Scientist: The target is an acyl carrier protein from Alphaproteobacteria: MKPFFFEVVGAISQVLQLAEPPNWTEATRLEADLGMDSGLMLELIMQIEETIPRVVIDQATLSYDQFETVGSVCDFVCASQKQEAVA

The starting binder is a nanobody, numbered sequentially along its chain: QVQLVESGGGLVQAGGSLRLSCAASGFTSSGSIIAWYRQAPGKEREWVAAIAWSRGTTRYADSVKGRFTISRDNAKNTVYLQMNSLKPEDTAVYYCNVLTFRRSEPNQNYWGQGTQVTVSA

Computed backbone of the complex, before any changes:
């Protein structure tokens, strides 16, 4: 599993208002399989920023490629996570 | 073209309340986030709150959580910021911002002119 897989699945589930845990994979397609449009993809970004620590997403650089699959969202979240300050 | 008009700013005593409005036109609402930012003199502009237009997911900066509420009226294409329990530290120019996200177009970022909020001790 890629980093943040379960967190991303949880966030998508919240946005889609699912009652049950989904059985998705990294290959599951957000638009083609789950019916997410640009509005729901923005809702997902906001949910991810709320629930995953230190994620800061530069909304000016968003593209649909980042939301192709569950796996691509995981990659995007990983790339968007800020390092904590060194103690 | 996207146009944003903020209103509702003013002078208020600490502990008081204000409601800001951001009237928006010229964009489709489904692929948009509308946000409030603020800038105090000598400081960088900081994010305050945001609402995603599709289902109304909201986020707040920690400094305003529990005191400010962002909401929307889809029929009027208007977003509100209800500011309660105001503090002198909330004094700033408040700006409305719209980000649009579409499949085949670059993201677009639009700003209003701002409205002054002044909170006296």
């Amino acid at each position: 599993m890629k980093p943040f897989f379960f967190e991303v699945v949880g966030a998508i589930s919240q946005v889609l208002q699912l009652a049950e845990p989904p059985n998705w994979t990294e290959a599951t397609r957000l638009e083609a399989d789950l019916g997410m449009d640009s509005g729901l993809m923005l809702e997902l970004i906001m949910q991810i920023e709320e629930t995953i620590p230190r994620v800061v997403i530069d909304q000016a650089t968003l593209s649909y490629d980042q939301f192709e699959t569950v796996g691509s969202v995981c990659d995007f979240v990983c790339a968007s996570q800020k390092q904590e300050a060194v103690a | 073209q996207v146009q944003l008009v903020e209103s509702g700013g003013g002078l208020v005593q600490a502990g008081g309340s204000l409601r800001l409005s951001c009237a928006a036109s010229g964009f489709t609402s489904s692929g948009s986030i509308i946000a409030w930012y603020r800038q105090a003199p000598g400081k960088e502009r900081e994010w305050v709150a945001a609402i995603a237009w599709s289902r109304g997911t909201t986020r707040y900066a920690d400094s305003v959580k529990g005191r400010f509420t962002i909401s929307r009226d889809n029929a009027k294409n208007t977003v509100y910021l209800q500011m309660n329990s105001l503090k002198p530290e909330d004094t700033a120019v408040y700006y409305c911002n719209v980000l649009t996200f579409r499949r085949s177009e670059p993201n677009q970022n639009y700003w209003g002119q701002g409205t002054q909020v002044t909170v006296s001790a």

Where do they meet?

Colleague: At a mostly helical site, where the target's hydrophobic Leu42, Met46 and Tyr64 lie among acidic Glu31, Glu43 and Glu49. The binder engages it mainly through CDR2 and CDR3. Both the structures and the shifts in binding come from computation, not measurement.

Scientist: With the starting binder as the reference, what does p.Ala50Phe + p.Arg59Ser do?

Colleague: Predicted affinity decreases. In CDR2, Ala50 has no steady contact, while Arg59 rests against target Met46 and forms a salt bridge with Glu49. The mutant cannot be placed reliably, and either lost charge or added bulk could be responsible.

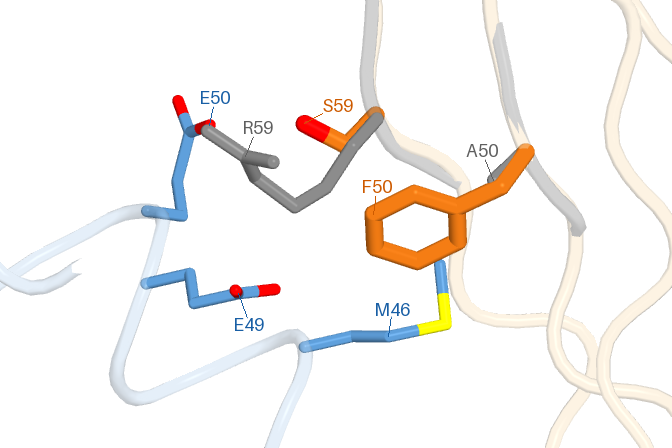
The p.Ala50Phe + p.Arg59Ser mutant is overlaid on the reference pose, with old side chains gray, new ones orange, and target Met46, Glu49 and Glu50 blue. In every panel, a dashed line is a polar contact in that particular model; the description keeps to bonds found in a majority of the models.

Scientist: And p.Phe101Leu + p.Arg102His, in CDR3?

Colleague: This is a better predicted binder and becomes the reference. Leu101 keeps target Ser38, Ser63, Tyr64 and Phe67, trading Met41 and Leu62 for Leu42. Either residue at 102 only grazes target Tyr64. These contacts don't reveal which change helps.

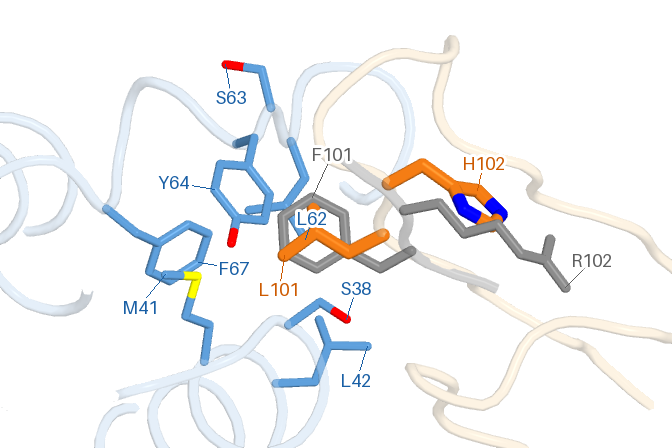
The p.Phe101Leu + p.Arg102His changes appear with target residues including Met41, Leu42 and Tyr64.

Scientist: What about p.Thr58Ser?

Colleague: It is predicted to be harmless, without gain, so the reference stays. This CDR2 position just brushes target Met46, with or without threonine's methyl group.

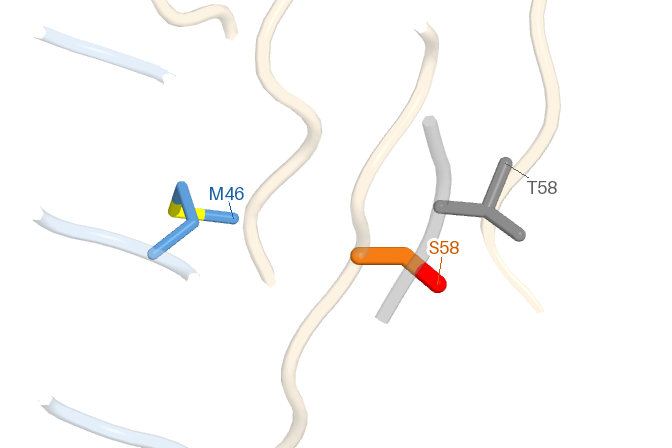
The p.Thr58Ser change is shown with target Met46.

Scientist: How does p.Leu99Phe fare?

Colleague: Predicted affinity increases, making this the reference. In CDR3, Leu99 contacts target Gln59, whereas phenylalanine also reaches Leu42 and Leu62, probably covering that hydrophobic surface more fully. Binder Ser54 also gains contact with target Glu43.

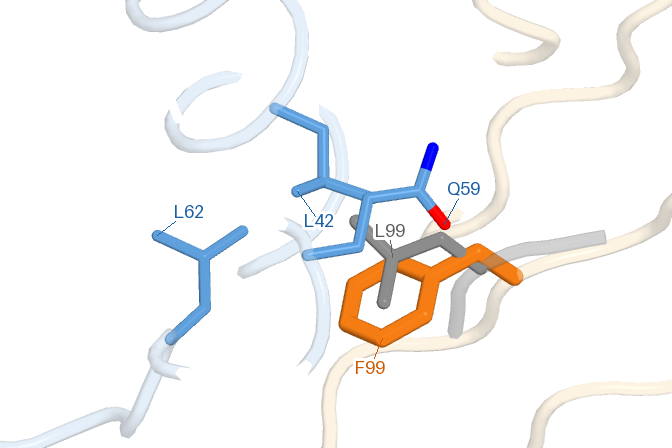
The p.Leu99Phe change appears with target Leu42, Gln59 and Leu62.

Scientist: And p.Arg103Tyr?

Colleague: It is computed to be strongly unfavorable. Both side chains at this CDR3 position lie against target Tyr64, but only arginine forms a salt bridge with Glu31, suggesting that the charge matters.

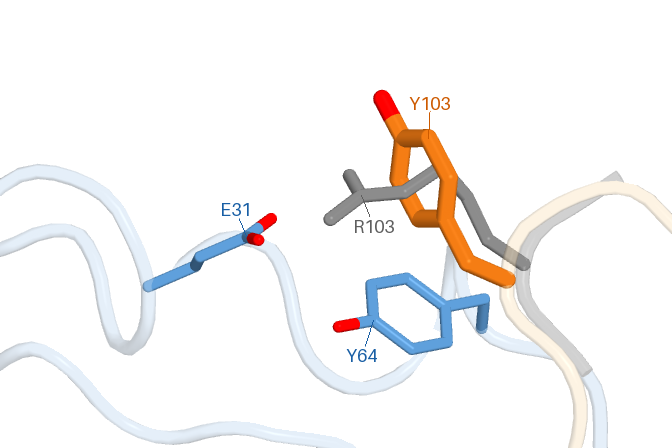
Target Glu31 and Tyr64 accompany p.Arg103Tyr.

Scientist: What about p.Gly31Leu + p.Asn107Tyr?

Colleague: Predicted affinity decreases sharply, despite added CDR2 contacts. In CDR1, Leu31, like glycine, only skims the target around Ser38. In CDR3, Tyr107 touches target Ala60 but gives up asparagine's hydrogen bond to the Leu62 backbone. Either change may be costly.

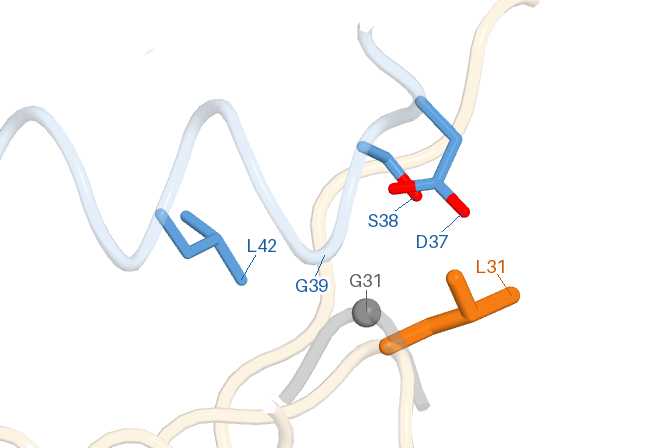
The p.Gly31Leu change is shown with target Asp37, Ser38, Gly39 and Leu42.

Scientist: And p.Gly31Asp + p.Thr57Gly?

Colleague: That mutant is a much poorer predicted binder. Asp31 brings negative charge near target Asp37, while Gly57 in CDR2 loses threonine's hydrogen bond to target Glu43. Binder Ser54 and Arg55 lose contacts too. Repulsion and a loosened loop could both contribute.

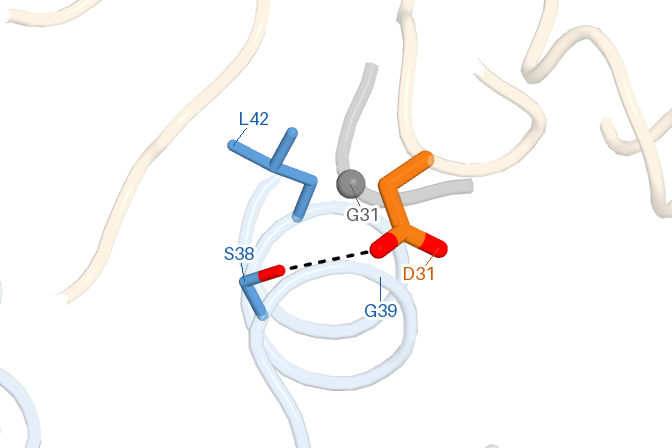
Target Ser38, Gly39 and Leu42 accompany p.Gly31Asp.

Scientist: What does p.Arg55Asn + p.Asn107Met do?

Colleague: It is predicted to be very harmful, leaving the pose uncertain. In the reference, CDR2's Arg55 lies against target Leu40 and Glu43 and hydrogen-bonds to the Val15 backbone. Asparagine may be too short for that, and methionine's side chain cannot replace Asn107's bond to target Leu62.

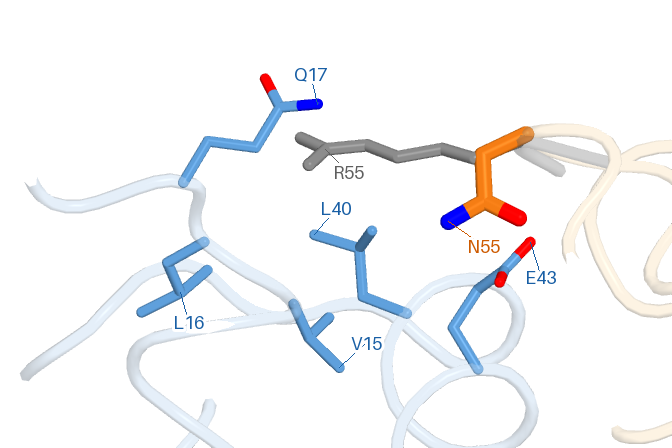
The p.Arg55Asn change is overlaid on the reference pose, with target residues including Val15, Leu40 and Glu43.

Scientist: And p.Arg59Leu + p.Leu101Asn?

Colleague: Predicted affinity decreases greatly, and no dependable pose emerges. Leucine cannot make Arg59's salt bridges to target Glu49 and Glu50, and polar Asn101 probably suits target Leu42, Tyr64 and Phe67 less than leucine does. The effects cannot be separated.

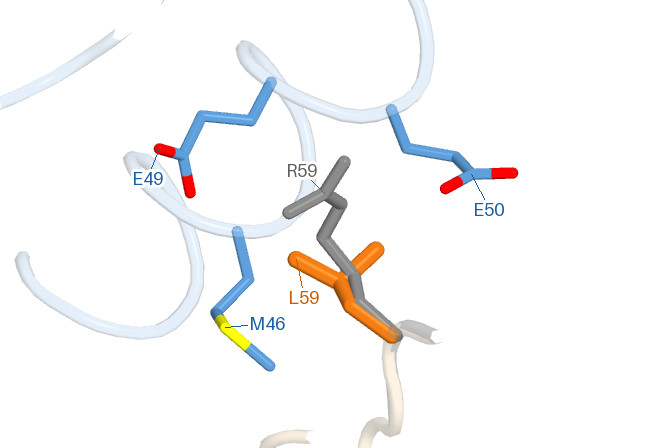
The p.Arg59Leu change is overlaid on the reference pose beside target Met46, Glu49 and Glu50.

Scientist: What about p.Thr57Ser + p.Leu101Phe?

Colleague: The pair is computed to be favorable and is carried into the reference. Ser57 keeps the hydrogen bond to target Glu43. The restored Phe101 retains leucine's contacts, adds target Met41 and Leu62, and bonds to Ser38 through its backbone. Binder Arg55 gains a hydrogen bond to target Gln17, and binder Asn107 one to the Gln59 backbone. Broader packing may help, but the opposite change at 101 also belongs to a favorable pair, so the ring alone cannot take credit.

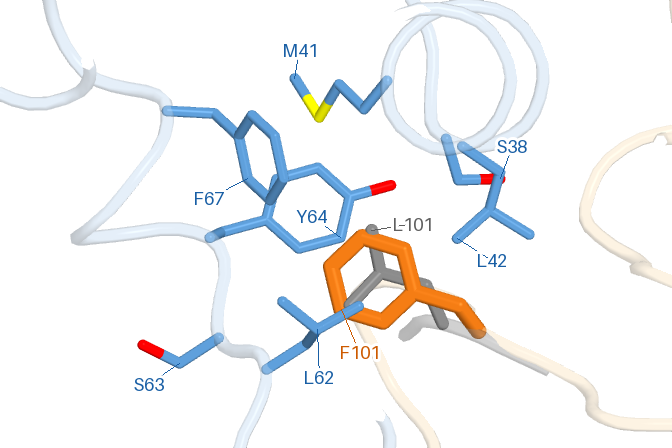
The p.Leu101Phe change appears with target residues including Ser38, Met41, Leu62 and Phe67.

Scientist: How does p.Arg55His + p.Thr58Ile fare?

Colleague: It is a far poorer predicted binder. His55 still meets target Leu40 and Glu43 but lacks arginine's hydrogen bonds to Val15 and Gln17. Position 58 remains at the fringe of target Met46, so lost reach at 55 seems the likelier cause.

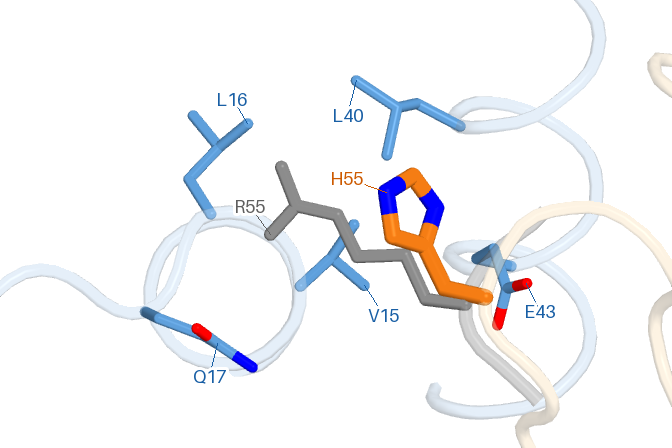
Target Val15, Leu16, Gln17, Leu40 and Glu43 accompany p.Arg55His.

Scientist: And p.Ser54Asn + p.Asn107Asp?

Colleague: This is computed to be highly unfavorable. Position 54 loses its contact with target Gly39 and Glu43, position 107 loses its bonds to the target backbone at Gln59 and Leu62, and the pose shifts. Aspartate lacks asparagine's hydrogen-bond donor, which may be part of the reason.

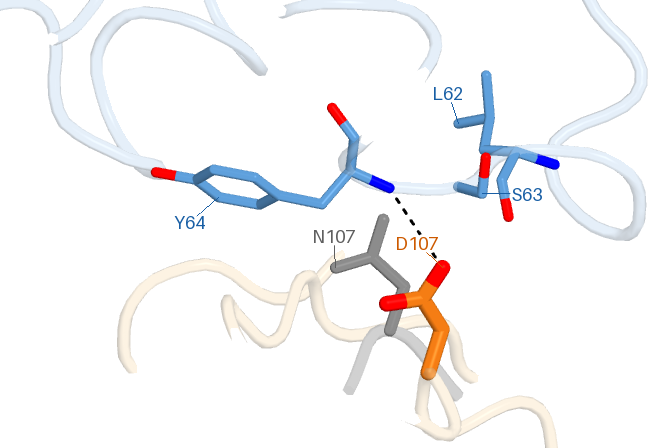
The p.Asn107Asp change appears with target Leu62, Ser63 and Tyr64, the reference overlaid on the new pose.

Scientist: What about p.Gly31Leu + p.His102Arg?

Colleague: Predicted affinity decreases. Both positions touch the target only lightly, before and after, yet the binder moves. CDR1 gains backbone hydrogen bonds to target Ser38, while binder Ile33, Ala50 and Ala52 lose packing at target Met46 or Glu43. That trade may explain the result.

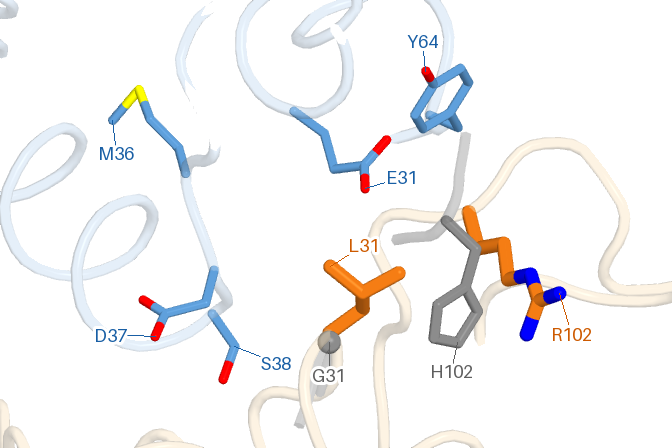
The p.Gly31Leu + p.His102Arg changes appear with target Glu31, Met36, Asp37, Ser38 and Tyr64, the reference overlaid on the new pose.

Scientist: And p.Ala52Ser, in CDR2?

Colleague: It is predicted to be harmful. Alanine nestles against target Glu43 and Met46. Serine instead hydrogen-bonds to Glu43, while binder Ala50 loses target Met46 and binder Arg55 loses its bond to Gln17. The new bonding apparently fails to repay those losses.

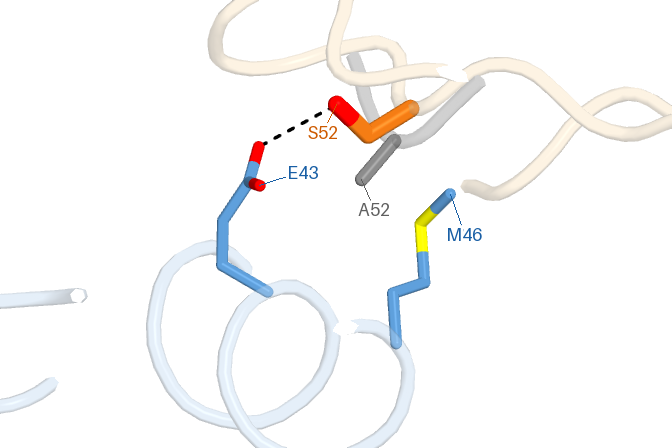
Target Glu43 and Met46 accompany p.Ala52Ser.

Scientist: What does p.Arg59Met + p.Phe99His do?

Colleague: It gives a much poorer predicted binder with no trustworthy pose. Methionine lacks the charge that pairs with target Glu49 and Glu50, and histidine is more polar than the ring lying on target Leu42 and Leu62. Both could matter.

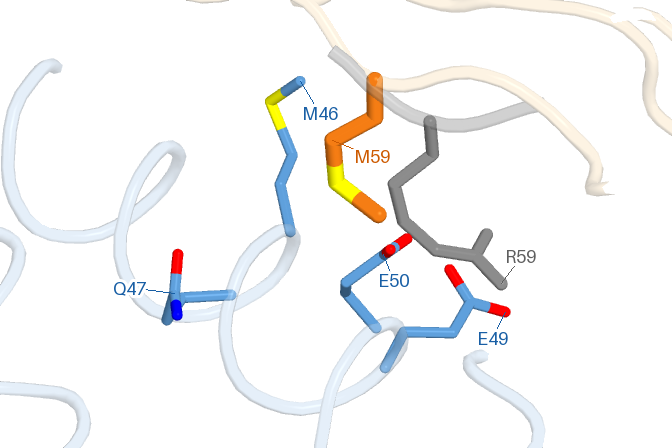
The p.Arg59Met change is shown with target Met46, Gln47, Glu49 and Glu50.

Scientist: And p.Ile33Tyr, in CDR1?

Colleague: Predicted affinity decreases steeply. Isoleucine spans target Leu42 and Met46, but tyrosine keeps only Leu42, and some CDR2 contacts disappear. The ring may be too bulky.

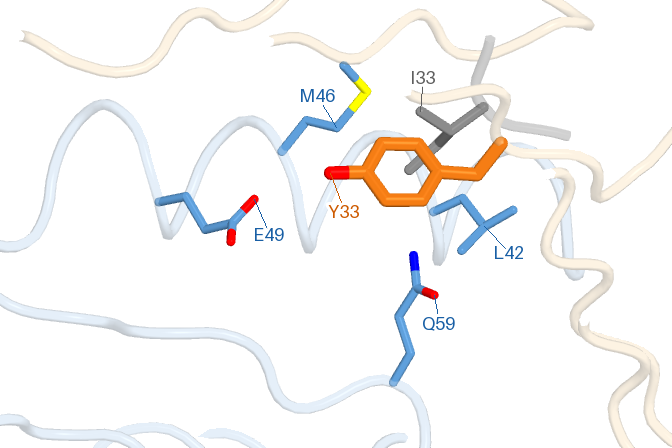
Target Leu42, Met46, Glu49 and Gln59 accompany p.Ile33Tyr.

Scientist: What about p.Ile33Arg?

Colleague: It is predicted to be very harmful too. Arginine reaches both target Leu42 and Met46, and polar contacts form elsewhere, but binder Ala50 and Ser54 lose their packing. Larger side chains here seem to unsettle CDR2.

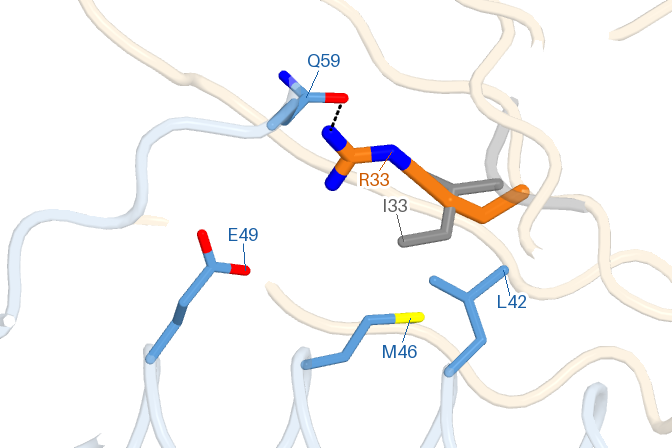
The p.Ile33Arg change appears with target Leu42, Met46, Glu49 and Gln59.

Scientist: And p.Ser32Asn + p.Glu105Gly?

Colleague: Predicted affinity is about unchanged, so the reference stays. Before and after, position 32 in CDR1 only grazes target Leu42, and 105 in CDR3 has no lasting contact.

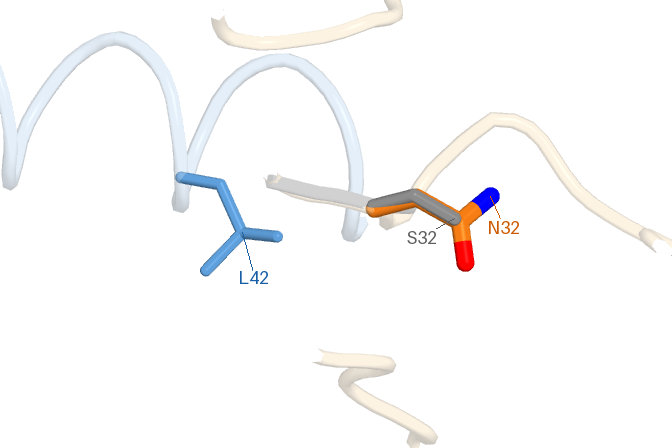
The p.Ser32Asn change is shown with target Leu42.

Scientist: Which design comes out best?

Colleague: The one carrying p.Thr57Ser + p.Leu99Phe + p.Arg102His, a far better predicted binder than the start, with a confidently modelled interface: QVQLVESGGGLVQAGGSLRLSCAASGFTSSGSIIAWYRQAPGKEREWVAAIAWSRGSTRYADSVKGRFTISRDNAKNTVYLQMNSLKPEDTAVYYCNVFTFHRSEPNQNYWGQGTQVTVSA

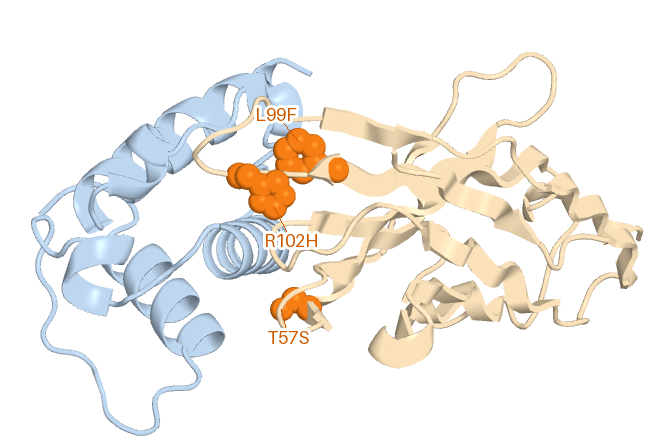
The whole complex has the target pale blue, the binder pale orange, and side chains differing from the start as orange spheres.

Scientist: So what does this target want from a binder?

Colleague: The predictions favor a hydrophobic center, with binder Ile33 on target Leu42 and Met46, Phe99 on target Leu42 and Leu62, and phenylalanine or leucine at 101 against target Tyr64 and Phe67. Around it they favor arginines, at 103 for target Glu31, at 59 for Glu49 and Glu50, and at 55 for Val15 and Gln17. Small binder residues Ala52, Ser54 and Ser57 fit around target Glu43, while Asn107 bonds to the target backbone.

They argue against removing those arginines, enlarging 31 or 33, making 52, 99 or 101 polar, or putting an acid beside target Asp37. The evidence is clearest at 33, 52 and 103 and for Phe99, where single changes isolate the effect; the rest is inferred from pairs.